Student: The target is a DUF4911 domain-containing protein from Syntrophomonadaceae.

Target sequence: MINITGEIYVKINPQNIDILTKFIEAYDNLGIVSTVDRSCGLVVIRGTVDTYPELMDILKNLPFEVEFQ

Starting binder: QNKKERFFNFLRRFKKRLQKAVDKGKPVKASAIEALFELLFYMENDDEPRFSDKELIKAAYSLVEELAHENGDGLDPSDIKKIIKAMEEILQ

Here is the predicted structure of the unmutated complex.
Amino acid sequence: MINITGEIYVKINPQNIDILTKFIEAYDNLGIVSTVDRSCGLVVIRGTVDTYPELMDILKNLPFEVEFQ
Amino acid sequence: QNKKERFFNFLRRFKKRLQKAVDKGKPVKASAIEALFELLFYMENDDEPRFSDKELIKAAYSLVEELAHENGDGLDPSDIKKIIKAMEEILQ
């Protein structure tokens, strides 16, 4: 079983999960957000090879802290 | 650094992304821009109270809603330029 290329795992404050999801998924075909562990703030963003650079740029520059895994 | 600097840096970067969309002639979904201003409004705090910042963010959000109502989900470069101008007012 091969993990999907283009998955980005991050930890954030759990209170920011819903707004992160809204923000990312508001973009056309940028990525899809799934909550892995809400209590720990663990989230996966699934993009594509084509959207990965934009996803990383967005995630690095959010107005709240993001811990990449 | 502090929340206010993160706020302005985030807004500047997003403005640059909108400018690139204008330069390429690419439409941008109104809902993505609405989510931006919703996030900014939620994150805006009183490090030093500036009533005008909240009102400008609300005005920018309302502008996006109006453009989407009139023109549909895909905002074209002329609509995006109006939004960039509203962002510039927030940034001074």
């Amino acid at each position: 079983m091969i993990n999907i290329t283009g998955e980005i795992y991050v930890k954030i404050n759990p209170q920011n999960i819903d707004i992160l999801t809204k923000f990312i998924e508001a973009y056309d075909n940028l990525g899809i957000v799934s909550t892995v562990d809400r209590s720990c703030g663990l989230v996966v963003i699934r993009g594509t090879v084509d959207t990965y650079p934009e996803l990383m740029d967005i995630l690095k520059n959010l107005p709240f802290e993001v811990e990449f895994q | 650094q502090n929340k206010k600097e993160r706020f302005f840096n985030f807004l500047r970067r997003f403005k640059k992304r909108l400018q690139k969309a204008v330069d390429k002639g690419k439409p941008v979904k109104a809902s993505a821009i609405e989510a931006l201003f919703e996030l900014l409004f939620y994150m805006e705090n009183d490090d030093e109270p500036r009533f005008s910042d909240k009102e400008l963010i609300k005005a920018a959000y309302s502008l996006v809603e109006e453009l989407a109502h009139e023109n549909g989900d895909g905002l074209d470069p002329s609509d995006i330029k109006k939004i960039i101008k509203a962002m510039e007012e927030i940034l001074q």

Tutor: All structures and binding effects here are predictions, since none of these binders has been made or tested.

Student: What do the binder mutations R13I, F14M, L36R and Y42W do together?

Tutor: The variant scores about level with the start, which remains the template. In a shifted pose, I13 trades the target's N61 for D57 and I58, R36 leaves F23 for Y27 and a salt bridge with D28, and W42 reaches I19 and P63. M14 loses the phenylalanine's contacts with target F23 and Y27, so gains and losses may cancel.

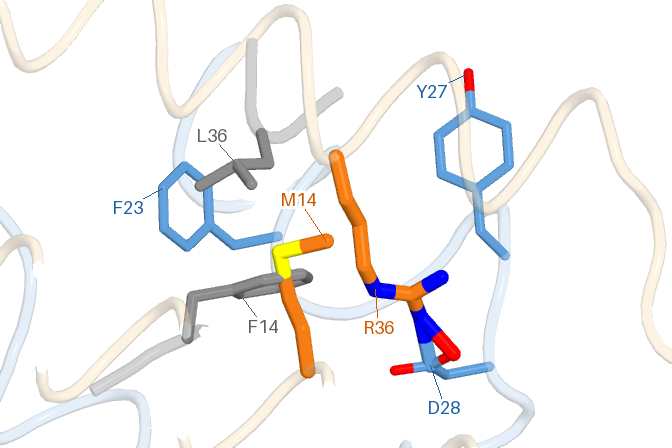
Binder mutations L36R and F14M near target F23, Y27 and D28, with old side chains gray, new ones orange and target residues blue. The close-ups each come from a single predicted structure, whose polar contacts are dashed; the description keeps to bonds found in a majority of the models.

Student: What about K3Q with R13M?

Tutor: That is a better predicted binder and becomes the template. On the binder's first helix, M13 keeps the arginine's contact with target N61 and adds I58, plausibly a good partner for a nonpolar side chain. Neither residue at position 3 touches the target steadily, though the mutations aren't tried separately.

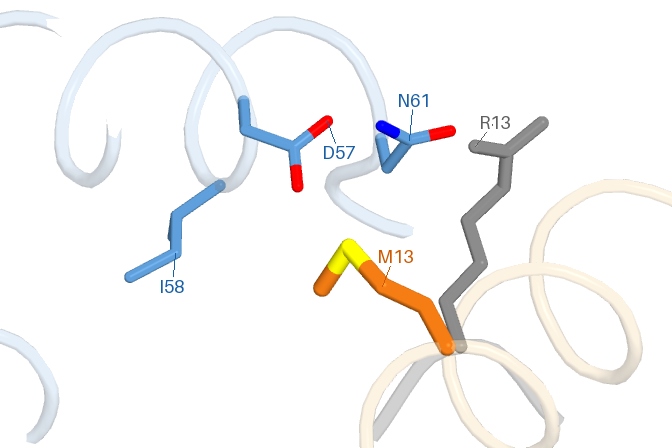
R13M beside target D57, I58 and N61.

Student: And F10N with L39M?

Tutor: It scores below the template. Binder F10 lies against the target's F23, N61, L62 and P63, while N10 retains only N61. On the second helix, M39 keeps the leucine's partners and adds target L62. I suspect the cost comes from putting a polar amide beside a hydrophobic patch.

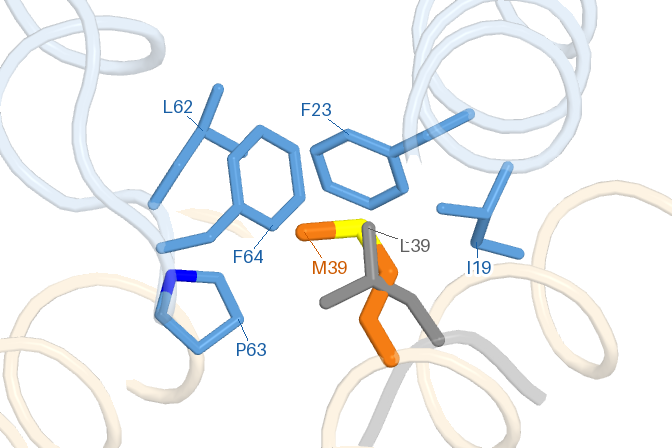
L39M among target I19, F23, L62, P63 and F64.

Student: How does R6F with L39I fare?

Tutor: This one comes out behind, with no reliable placement on the target. In the template, R6 touches target P63 and pairs with E65, while L39 meets I19, F23 and P63. Losing the charge or branching closer to the backbone could hurt, but there are no new contacts to judge by.

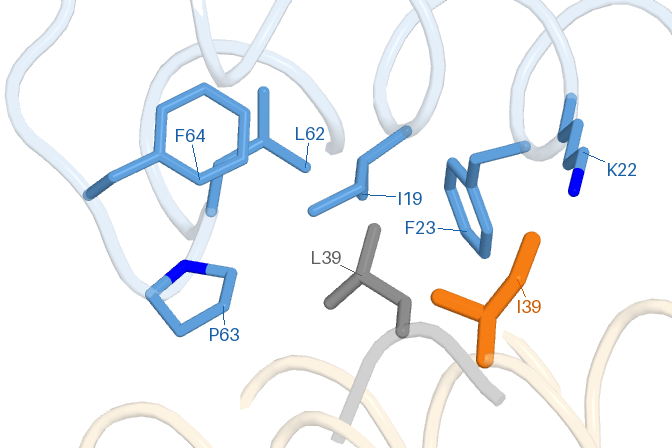
L39I with target I19, K22, F23, L62, P63 and F64.

Student: Suppose the mutations are F10L and E44L.

Tutor: The pair comes out ahead in the prediction and is carried forward. L10 gives up the target's F23, L62 and P63, keeps N61 and gains I58. Binder Q3 now touches P63, and R6 hydrogen-bonds to the target's L62 backbone. Position 44 stays off the interface. Leucine may let the helix settle differently while keeping the hydrophobic character that asparagine lacks.

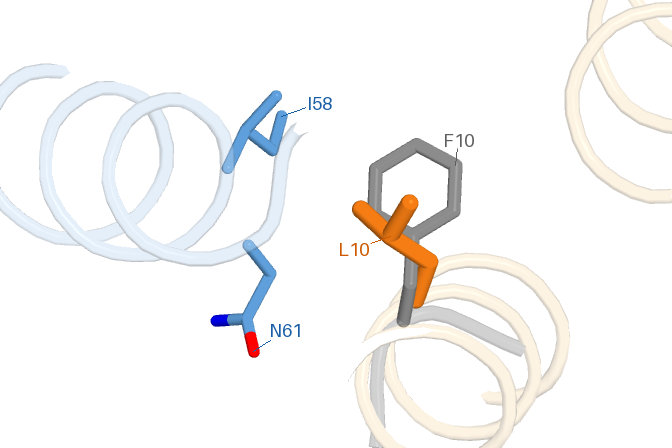
F10L near target I58 and N61, with the old binder laid onto the new pose.

Student: What happens with Q3Y and F14I?

Tutor: The prediction hardly moves, so the template stays. Y3 loses the glutamine's contact with target P63. I14 still meets target F23 and Y27 but no longer I58, suggesting that a smaller hydrophobic residue can cover the essentials here.

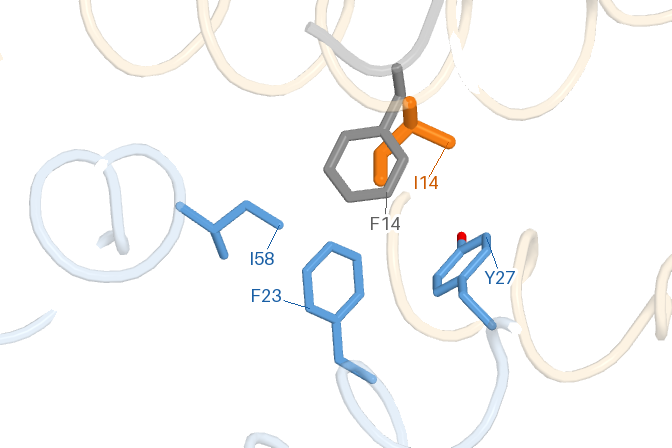
F14I beside target F23, Y27 and I58.

Student: And R6L with A35V?

Tutor: They make a poorer predicted binder. V35 reaches the target's K22, F23 and A26, where alanine only grazes F23. L6 still touches target N61, but its side chain cannot hydrogen-bond to the L62 backbone as arginine can. That loss may outweigh the added packing, or valine may suit the helix less well.

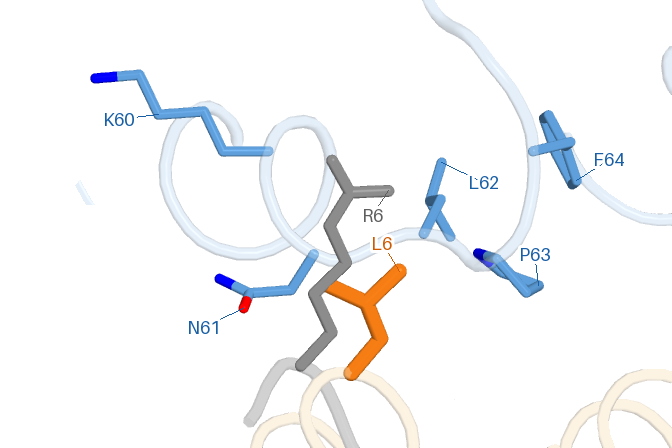
R6L alongside target K60, N61, L62, P63 and F64.

Student: How about R6W with L39Y?

Tutor: That variant scores far below the template. W6 rests on target P63, giving up N61 and the bond to L62. Y39 adds target I19 and F64 to the leucine's F23 and P63, yet binder A32 loses its backbone hydrogen bond to target Y27. The large rings may prevent the helices from seating properly.

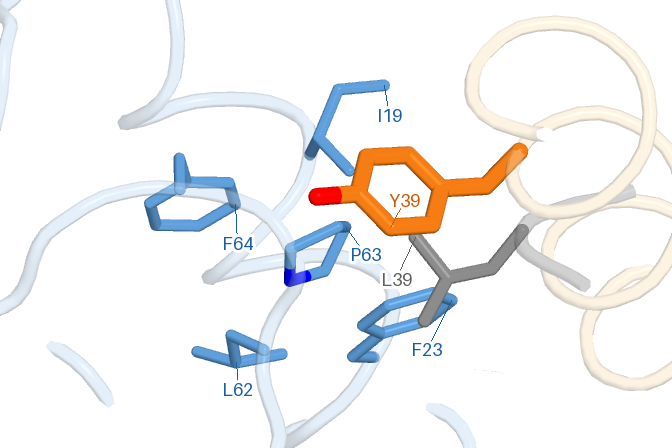
L39Y among target I19, F23, L62, P63 and F64.

Student: What do N9Y and M13Y do?

Tutor: They come out behind in the prediction. Y9 touches target D57 and N61 but drops the asparagine's hydrogen bond to N61. Y13 keeps target I58 and bonds to E54, leaving D57 and N61. Binder L10 and F14 both lose I58, so the tyrosines may be displacing useful packing.

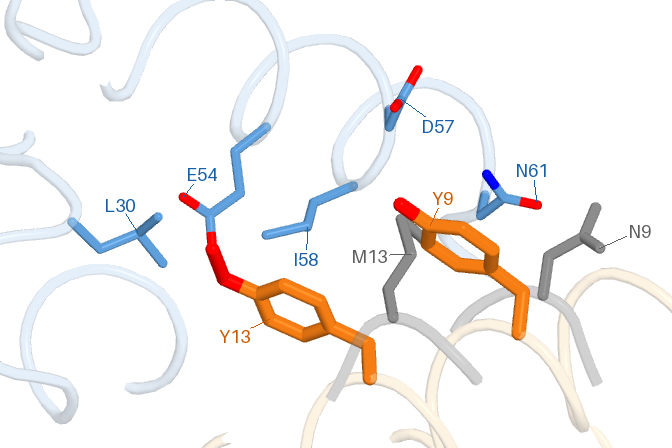
M13Y and N9Y near target L30, E54, D57, I58 and N61.

Student: What comes of F7S, F14Y, R17Y and S31K together?

Tutor: This variant scores above the template and replaces it. Y14 keeps target F23 and Y27, loses I58 and gains a hydrogen bond to the F23 backbone, something phenylalanine's ring cannot offer. Y17 keeps target Y27, adds L30 and swaps the arginine's salt bridge with E54 for a hydrogen bond. Positions 7 and 31 previously lack steady contacts; now S7 brushes target N61 and K31 pairs with E25. These polar matches plausibly help, but no single mutation can take the credit.

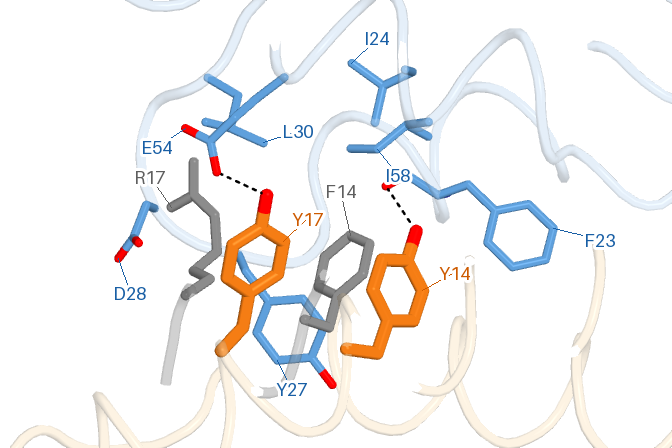
R17Y and F14Y with target F23, I24, Y27, D28, L30, E54 and I58.

Student: And E5Y, L10M, A32G and Y42A?

Tutor: The result is a far poorer predicted binder, without a dependable pose. E5 has no steady partner to lose, but L10 touches the target's F23, I58, N61 and L62, A32 meets A26 and Y27, and Y42 covers P63. Glycine may loosen the second helix while alanine removes packing, though the cause remains uncertain.

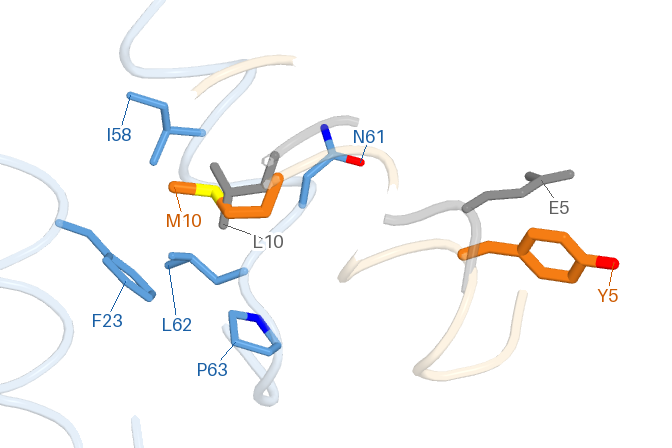
L10M and E5Y, shown with target F23, I58, N61, L62 and P63.

Student: What about N9L, Y17F, A32L and A35E?

Tutor: They fall far behind, and the prediction cannot settle on a complex. The side chains that hydrogen-bond to target N61 and E54 are replaced by nonpolar ones. L32 adds bulk where alanine meets target A26 and Y27, and E35 puts a charge where alanine meets K22 and F23. Any of these could contribute.

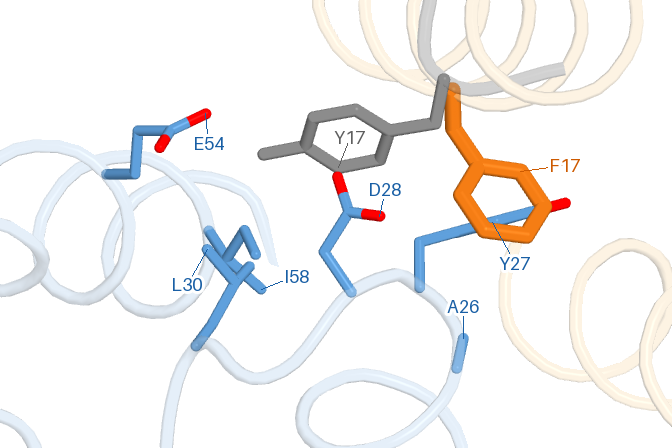
Y17F near target A26, Y27, D28, L30, E54 and I58, with the variant laid onto the earlier design's pose.

Student: How do A32I and D76S compare?

Tutor: They give a better predicted binder, our new template. I32 keeps target A26 but loses the alanine's contact and backbone bond with Y27. The backbone of binder M13 now bonds to Y27, and binder Y17 switches its hydrogen bond from target E54 to the D28 backbone. Position 76, in a loop, has no target contact either way. The rearrangement may help, but the contacts don't clearly explain the gain.

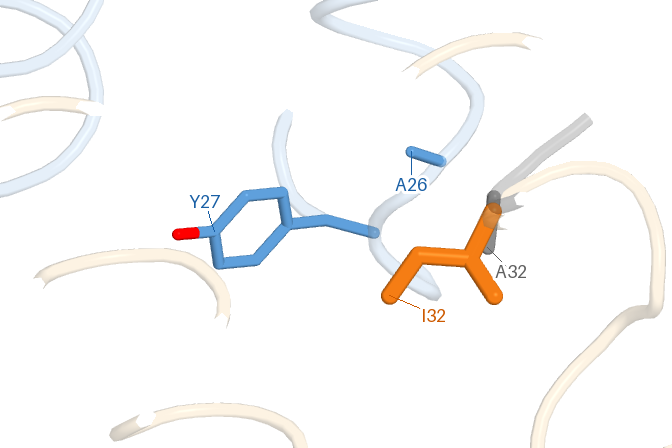
A32I beside target A26 and Y27.

Student: And E55K with K85A?

Tutor: The variant scores about the same, and the template is kept. These positions, on the binder's third and fourth helices, have no steady target contact before or after, which probably explains why altering their charges matters little.

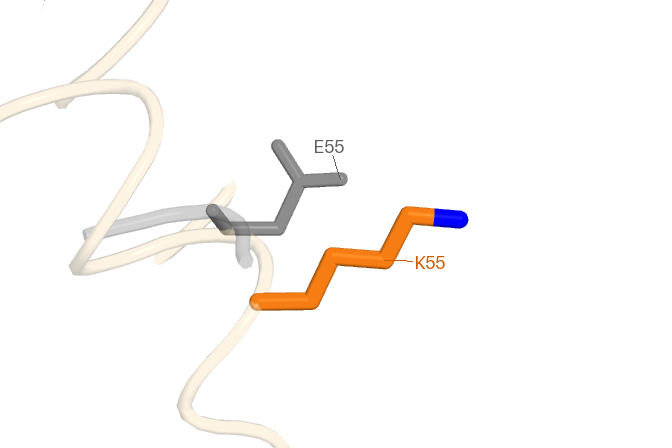
E55K, with no target residue close enough to be drawn.

Student: What is the effect of M13I and K16R?

Tutor: They come out roughly even with the template, so neither is adopted. I13 touches target D57 and I58 as methionine does, but the backbone bond to Y27 goes. R16 gains a salt bridge with D57 that lysine lacks. It may offset that loss, or simply be worth little on an exposed edge.

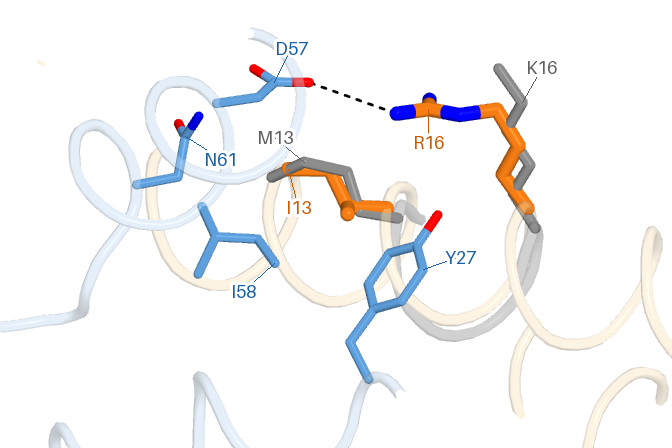
M13I and K16R near target Y27, D57, I58 and N61.

Student: Suppose we have Y17V and I32Y.

Tutor: That scores far below the template, and its position on the target is uncertain. Valine offers neither Y17's ring against target Y27 nor its hydroxyl for the D28 backbone. Tyrosine may also be too large where I32 meets target A26.

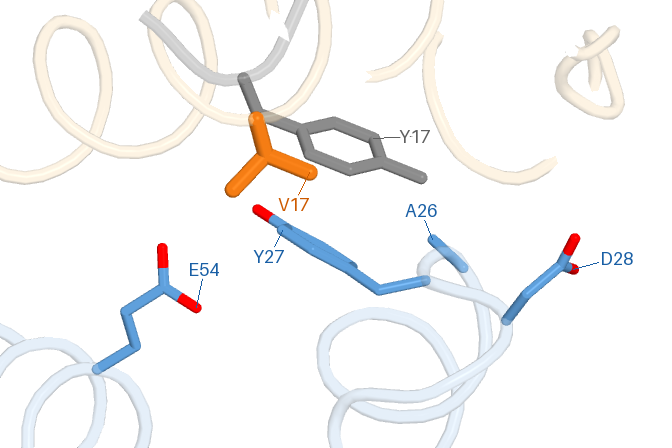
Y17V with target A26, Y27, D28 and E54.

Student: What about E34D and Y42I?

Tutor: They come out ahead in the prediction and enter the template. D34 sits against target K22, which glutamate only skims, and I42 keeps the tyrosine's contact with P63. Shorter side chains may fit the second helix more comfortably. That is tentative, since binder L10, M13 and I32 lose their links to target L62, Y27 and A26, respectively.

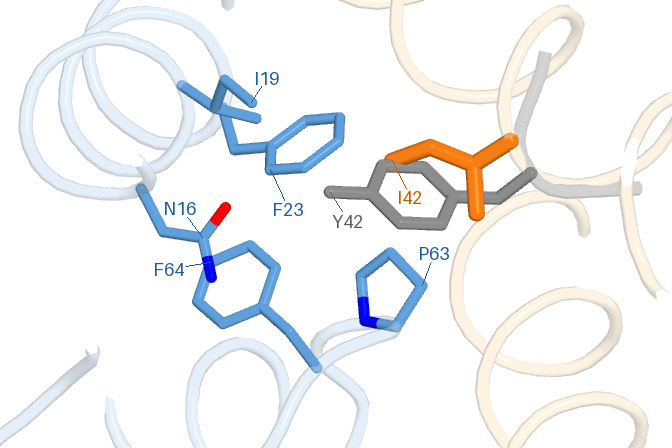
Y42I near target N16, I19, F23, P63 and F64.

Student: And E38I with L39E?

Tutor: It is a much poorer predicted binder. I38 keeps the glutamate's contacts with target I19, K22 and F23 but forfeits its salt bridge to K22, although binder D34 forms one instead. E39 touches target F23 as leucine does. Pressing a charge against that hydrophobic ring is probably costly, even with similar contacts.

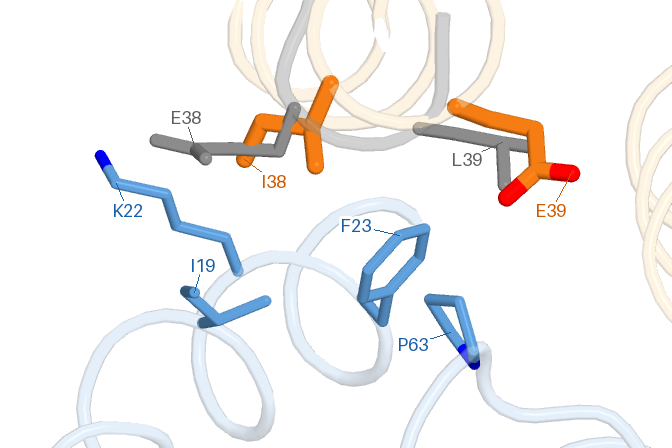
E38I and L39E beside target I19, K22, F23 and P63.

Student: Which design is best overall?

Tutor: The template produced by E34D and Y42I, which also carries K3Q, F7S, F10L, R13M, F14Y, R17Y, S31K, A32I, E44L and D76S. It is a far better predicted binder than the start, with a confidently modelled interface.

Final binder: QNQKERSFNLLRMYKKYLQKAVDKGKPVKAKIIDALFELLFIMLNDDEPRFSDKELIKAAYSLVEELAHENGDGLSPSDIKKIIKAMEEILQ

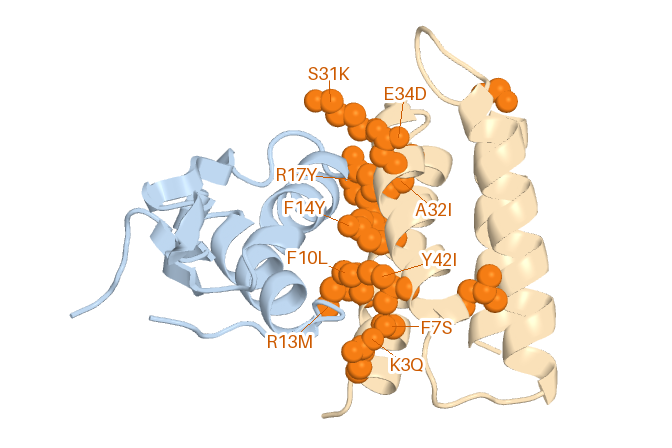
The final complex, with the target pale blue, the binder pale orange and side chains that differ from the start as orange spheres.

Student: So what does this target want from a binder?

Tutor: The predictions favor two helices covering the target's F23, I58 and P63 with modest hydrophobic side chains, here binder L10, M13, A35, L39 and I42. Tyrosines at binder positions 14 and 17 lie against target Y27 and hydrogen-bond to the backbone at F23 and D28. Around the edge, the favored design has R6 bonding to the target's L62 backbone, N9 bonding to N61, K31 opposite E25, and acidic D34 and E38 beside K22.

The predictions disfavor variants that replace R6 or N9 with hydrophobic residues, remove the hydroxyl at binder position 17, put polar or charged groups at 10, 35 or 39, or bring large rings to 13, 32 or 39. Since the mutations always come in combination, each of these preferences is an inference.